# Designing a Minibinder for a Snake C-Type Lectin Domain

A site that mixes hydrophobic side chains, exposed backbone and charges of both signs poses a chemical problem: a binder must cover the greasy parts without depriving the polar groups of partners. The target here, a C-type lectin domain-containing protein from Colubroidea, presented such a surface.

Target sequence: AHTANFVSVSKQPSTLSHTDRMLILTNASVACPDSWIGYLGKCFYVSKEERNWSLSLSICSSFNASLAVIDSQKELDFWVEILNPLHYWFGLSREVNQTWKWSNGTESKILFPVRGEGFCAYVNGKGASSTICSMEKYFLCSQPESCRTAG

Starting binder, 77 residues: MKSEHKALAERLRELGFRKREGKEFILFQREDEPHDLFLLLRRPKGYSPAEVENAFRQFRRYDPSVTREEFLRLFSQ

Structure prediction before any mutation:
């Protein structure tokens, strides 16, 4: 069920001690699978193996995820810093013609530059770059956070 | 006091991790396995029980013998 998921309360004091009662307000608990990292409402898988872009996408799909969608410069900067010094594919690719497309089919605007003349995008220590899709790199998957079952 | 999570950081260093800090996070990355990560998002007002549990689960992947009680002690110092 999709209900009002907000609680607008701004009178909470700066120092409160309801720790006991707050213990059960787990983040809807099992927000992400065990080895996945939660960040800004998404769960991310950081691969331990290198694959080309297409196989990386297939592996992410097998997790019911996609190659990572990075929605902002802030989110890109976070992953740049986390993943350095290794290079990770993420969910942008393009055809010989032109515009970058997200692997999950979204046509969201891309809010950061992607350097290079390649057709598949990856994160390195300088931001988003592109190169030959057949190269093997680590890869980053993402999926929306879930507020469900066990983990 | 100088830094949070000092005991946790020392334990991670013993497991081969190096600490790196950013504006929003503290990251521990294993030197010879850089894809092995332990990540804490900074929480100025403290961590919720669920966030602590996520941290415990992350940590346990690298040290399966740790108990929740031991982790909580490491995390609180």
């Amino acid at each position: 069920a999709h209900t009002a998921n907000f609680v607008s309360v701004s009178k909470q004091p700066s120092t409160l001690s309801h720790t006991d009662r707050m213990l059960i307000l787990t983040n809807a608990s099992v927000a992400c699978p065990d080895s996945w990292i939660g960040y800004l409402g998404k769960c991310f898988y950081v691969s331990k193996e290198e694959r080309n872009w297409s196989l990386s996408l297939s592996i992410c799909s097998s997790f019911n995820a996609s190659l990572a969608v990075i929605d902002s410069q802030k989110e890109l900067d976070f992953w740049v810093e986390i993943l350095n010094p290794l290079h990770y594919w993420f969910g942008l690719s393009r055809e010989v013609n032109q515009t970058w497309k997200w692997s999950n089919g979204t046509e969201s605007k891309i809010l950061f530059p992607v350097r290079g003349e390649g057709f598949c995008a990856y994160v390195n220590g300088k931001g988003a770059s592109s190169t030959i899709c057949s190269m093997e790199k680590y890869f980053l998957c993402s999926q929306p956070e879930s507020c469900r079952t066990a983990g | 006091m100088k830094s949070e999570h000092k005991a946790l950081a020392e334990r991670l260093r013993e497991l081969g991790f190096r600490k790196r800090e950013g504006k929003e996070f503290i990251l521990f990355q294993r030197e010879d396995e850089p894809h092995d990560l332990f990540l804490l998002l900074r929480r100025p007002k403290g961590y919720s029980p669920a966030e602590v549990e996520n941290a415990f689960r992350q940590f346990r992947r690298y040290d399966p013998s740790v108990t929740r009680e031991e982790f909580l002690r490491l995390f609180s110092q």

All structures and outcomes were computed rather than measured, so every effect on binding should be read as a prediction. Each trial made one swap in the parent sequence, meaning the best binder so far, and was ranked against it.

## Trial 1: L27F

The swap L27F ranked worse and was discarded. On the binder's second strand, L27 had rested against target I82, but with phenylalanine the model could not place the binder reliably. The larger, rigid ring may not have fitted the available space.

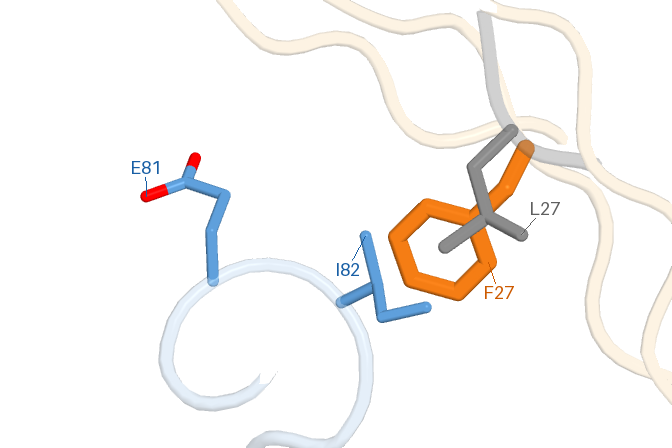
L27F beside target E81 and I82, with the old side chain gray, the new one orange and target residues blue. Throughout, dashed lines are the polar contacts of just the one model drawn; a bond that most other predictions lack is treated as absent in the text.

## Trial 2: R20N

With R20N, the design ranked worse than the parent sequence. Arginine had reached from the first strand to hydrogen-bond with the backbone of target E81 and I82, whereas the variant had no dependable binding geometry. Asparagine can also donate hydrogen bonds, but it was probably too short to span the gap.

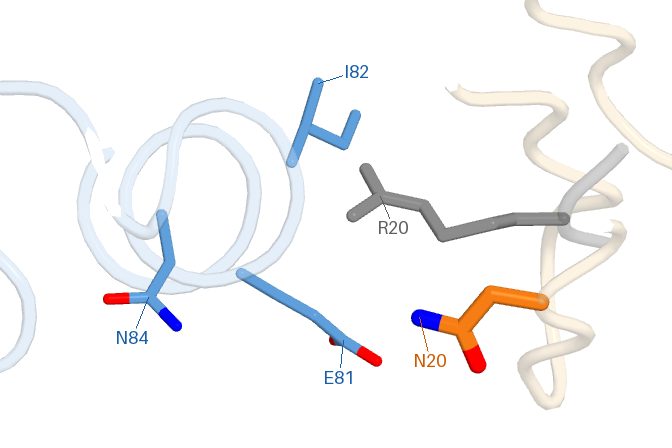
R20N with target E81, I82 and N84.

## Trial 3: F25V

F25V produced a worse ranking. The aromatic ring on the second strand had lain against F78, E81 and I82 of a target helix, and without it the binder's placement became uncertain. Valine is hydrophobic too, but it likely covered too little of this patch.

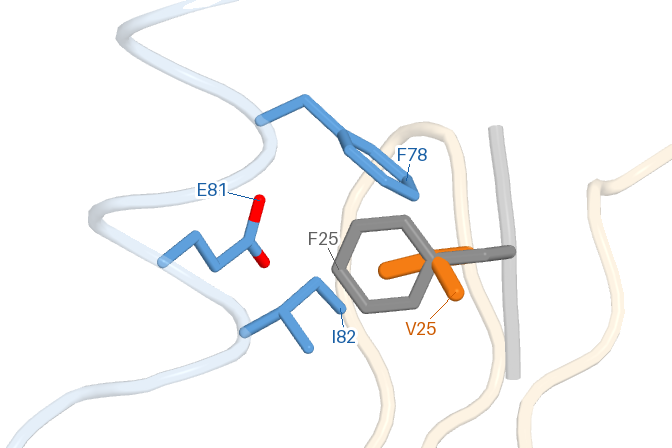
F25V with target F78, E81 and I82.

## Trial 4: D36F

D36F ranked about the same and was not retained. In a binder loop, the aspartate's salt bridge to target K48 gave way to phenylalanine packing against that lysine, while binder L37 lost contact with target V46. Lysine offers a hydrocarbon stem as well as a charged tip, so one kind of contact may have compensated for the other.

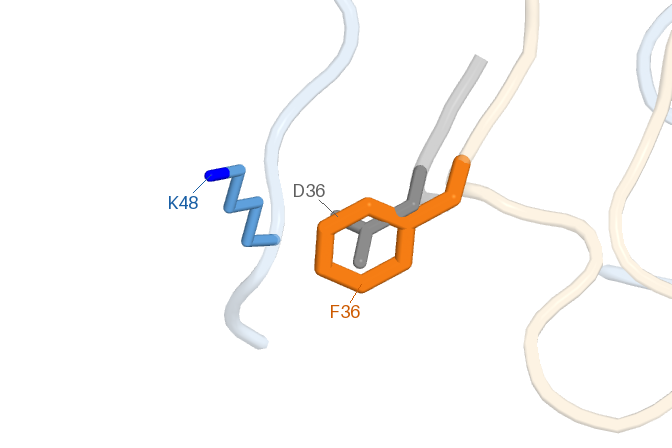
D36F with target K48.

## Trial 5: H35D

The H35D variant ranked worse. The loop histidine had leaned on target K48, and aspartate left no trustworthy model of the complex. An acid near a lysine might seem attractive, but binder D36 already paired with K48. A neighboring carboxylate may have added repulsion and been costly to strip of water.

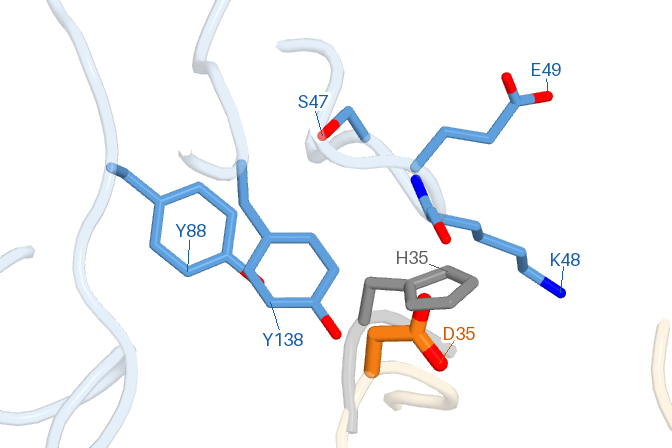
H35D with target S47, K48, E49, Y88 and Y138.

## Trial 6: Q29E

Q29E left the ranking essentially unchanged, so the parent sequence stood. On the second strand, glutamine had only grazed target I82, N84 and P85, and glutamate made no lasting contact. Such marginal interactions apparently left little to lose.

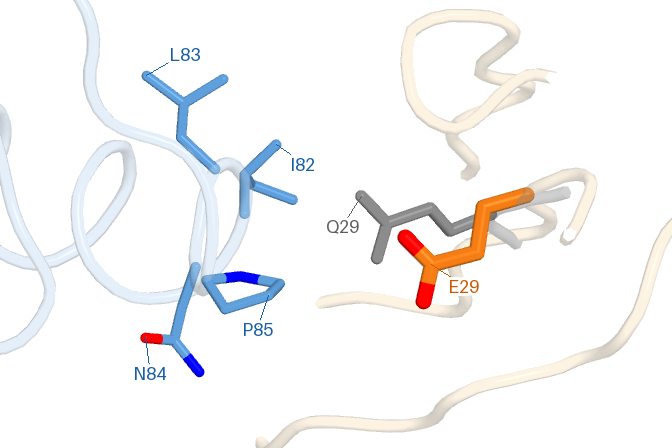
Q29E with target I82, L83, N84 and P85.

## Trial 7: H35Q

H35Q ranked far better and became the parent sequence. Glutamine kept the histidine's packing against target K48 and also reached target Y138, although binder L37 lost contact with target V46. A flexible, neutral side chain plausibly fitted against the lysine and tyrosine more easily than a histidine ring or a short, charged aspartate.

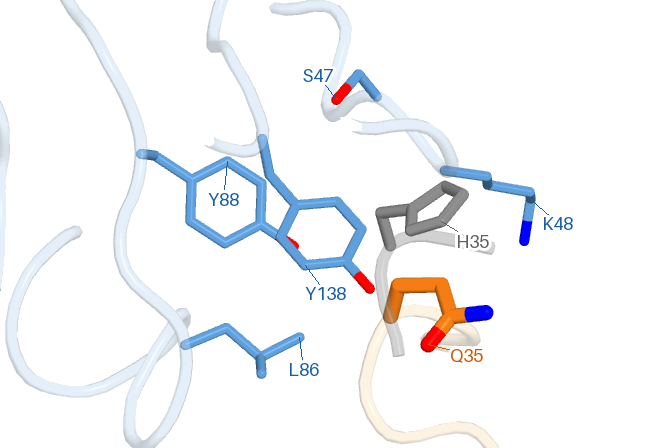
H35Q with target S47, K48, L86, Y88 and Y138.

## Trial 8: F59Y

Adding F59Y to the new parent sequence made it rank worse. Neither ring at this second-helix position kept contact with the target, and a salt bridge appeared elsewhere, between binder E24 and target K74. The contacts did not explain the decline.

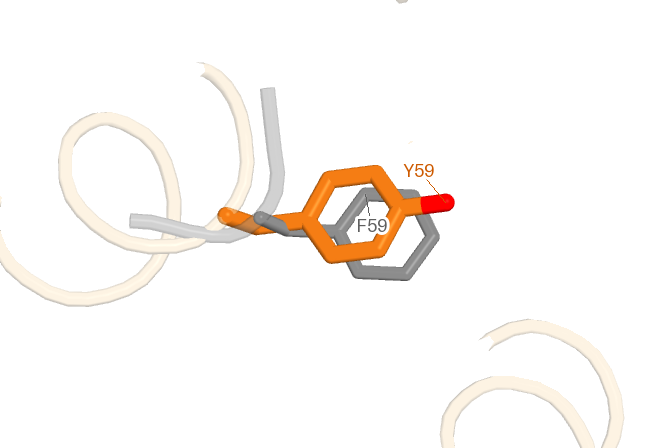
F59Y, with no target residue near enough to be drawn.

## Trial 9: E24Q

E24Q ranked worse and was set aside. In the parent sequence, this loop glutamate had hydrogen-bonded to target Y39, whereas glutamine merely brushed target Y39 and K74. The two side chains are similar in size, which suggested that the carboxylate mattered as the stronger hydrogen-bond acceptor.

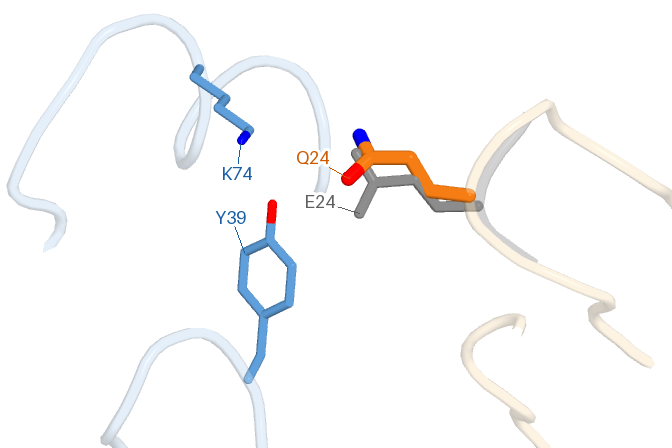
E24Q with target Y39 and K74.

## Trial 10: F25L

The design carrying F25L ranked far worse. Phenylalanine had covered target F78, E81 and I82, but leucine, like valine earlier, yielded no reliably docked structure. Together, these swaps implied that the patch called for a broad aromatic face and that hydrophobicity alone was insufficient.

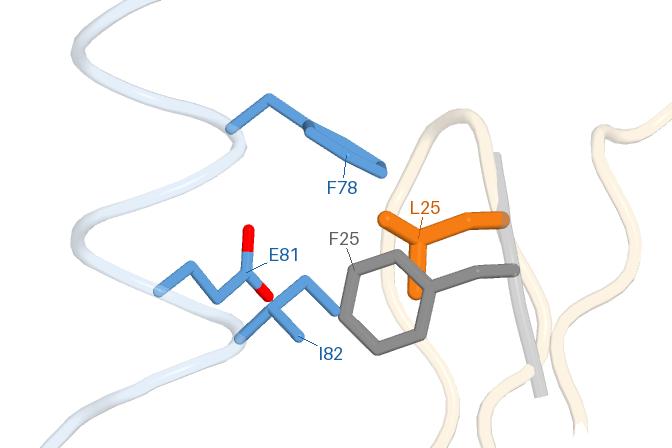
F25L with target F78, E81 and I82.

## Trial 11: R68S

R68S ranked far worse than the parent sequence. Neither residue at this third-helix position engaged the target consistently, and the salt bridge from binder E24 to target K74 appeared again. These contacts could not account for so large a drop. Serine is a poorer helix former than arginine, so an effect on the binder's own fold was possible.

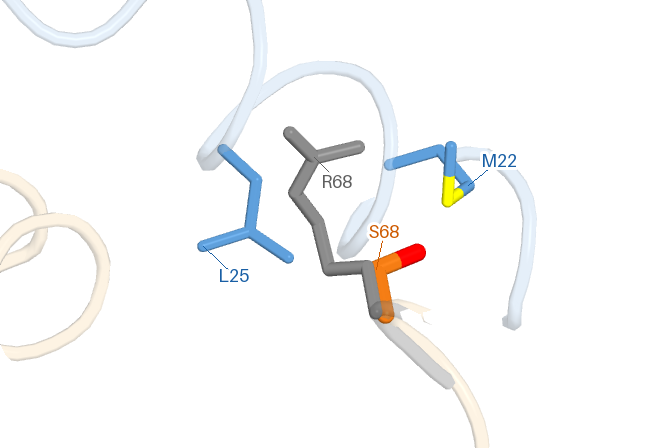
R68S with target M22 and L25, the old binder superimposed on the new pose.

## Trial 12: R61Q

The swap R61Q ranked better and was carried forward alongside H35Q. From the second helix, arginine had packed against target S35 and hydrogen-bonded to it, but had also held its positive charge near target K48. Glutamine made only glancing contact with either residue. Relief from charge repulsion probably outweighed the lost interactions.

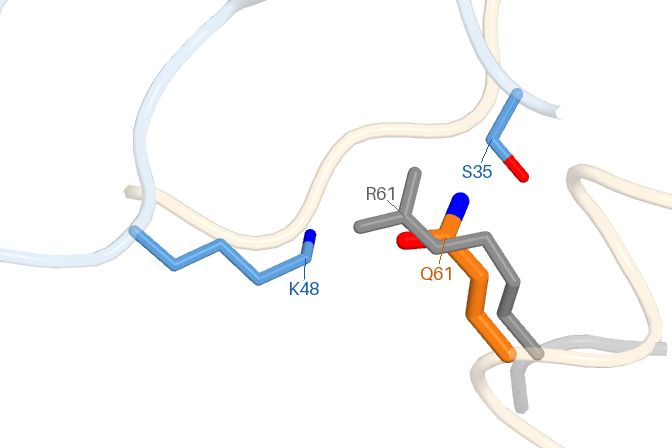
R61Q with target S35 and K48.

## Trial 13: Q35V

Q35V gave a worse ranking, so glutamine stayed. Valine still met target K48 and Y138 and added target L86. Elsewhere, however, binder R57 lost its backbone hydrogen bond to target S35, and binder Y62 no longer rested on target K48. The branched side chain may have gained local packing at the expense of the second helix's fit.

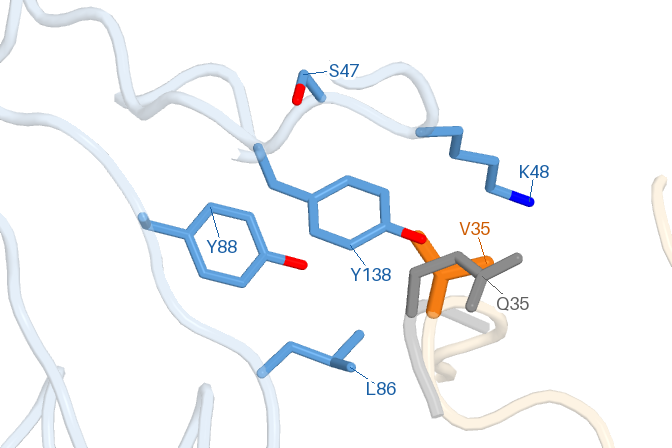
Q35V with target S47, K48, L86, Y88 and Y138.

## Trial 14: N54F

With N54F, the binder ranked worse. Asparagine on the second helix had hydrogen-bonded to the backbone of target W36, while phenylalanine settled against target V30 and C32. The binder shifted, losing the packing of L39 on target I82 and of Y62 on target K48, along with the backbone hydrogen bond from R57 to target S35. The new hydrophobic contact seemingly did not repay these losses.

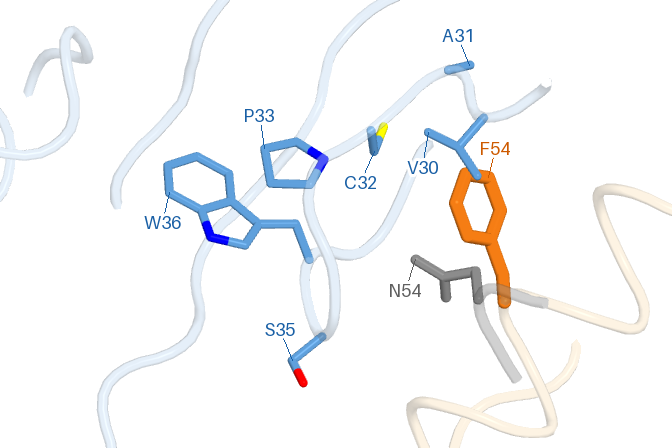
N54F with target V30, C32, S35 and W36.

## Trial 15: L41A

L41A ranked far worse. Leucine on the third strand had nestled against target Y39 and F78, but alanine held no stable contact and the binder moved. Binder L37 and L39 gained packing on target V46 and F78, respectively, and binder R60 formed a salt bridge with target D34. Meanwhile, the hydrogen bonds from E24 to target Y39 and from R57 to target S35 disappeared, as did the packing of Y62 on target K48. Leucine's bulk had probably helped seat the whole interface.

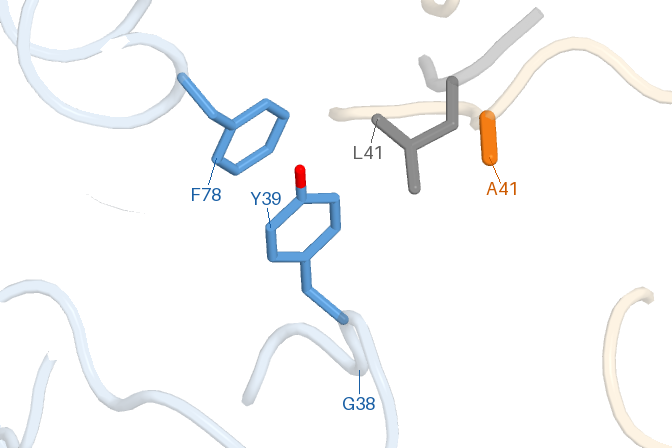
L41A with target G38, Y39 and F78.

## Trial 16: L27V

L27V ranked about level with the parent sequence and was not adopted. Valine only skimmed target I82, against which leucine had packed. Considered with L27F, this suggested that the position tolerated a smaller side chain more readily than a larger one.

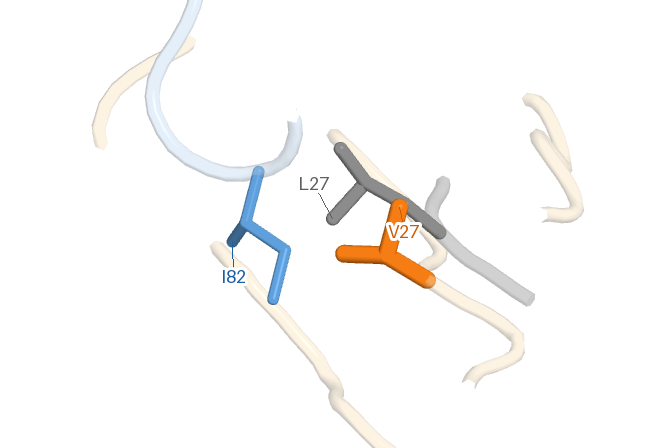
L27V with target I82.

## The final design

The best design carried H35Q and R61Q. It ranked far better than the starting binder, and its interface was predicted with confidence.

Final sequence: MKSEHKALAERLRELGFRKREGKEFILFQREDEPQDLFLLLRRPKGYSPAEVENAFRQFRQYDPSVTREEFLRLFSQ

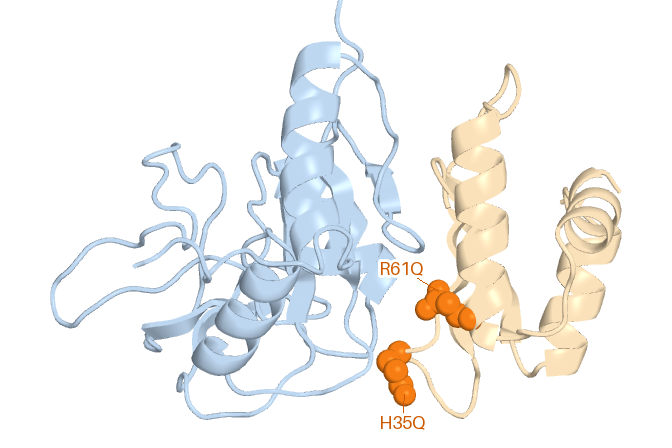
The final complex, with the target pale blue, the binder pale orange and the side chains changed by H35Q and R61Q as orange spheres.

## What this target wants from a binder

The predictions favored a hydrophobic center on the binder's strands: aromatic F25 against target F78, E81 and I82, bulky L41 against target Y39 and F78, and a modest aliphatic residue at position 27. Binder L39 also contacted target I37 and I82, but was never varied.

Around that center, they favored polar binder residues: long R20 and the amide of N54 for the target's backbone, acidic E24 for target Y39, and neutral glutamines at positions 35 and 61 near target K48. Binder position 36 accepted either aspartate or phenylalanine. Binder R57, paired with target D34, went untested, as did its helix neighbors Q58 and Y62.

They disfavored shrinking binder residues 20, 25 or 41, placing phenylalanine at 27 or 54, neutralizing 24, putting aspartate or valine at 35, and keeping a positive charge at 61. F59Y and R68S also ranked worse, so even positions without lasting target contacts could not be assumed free to change.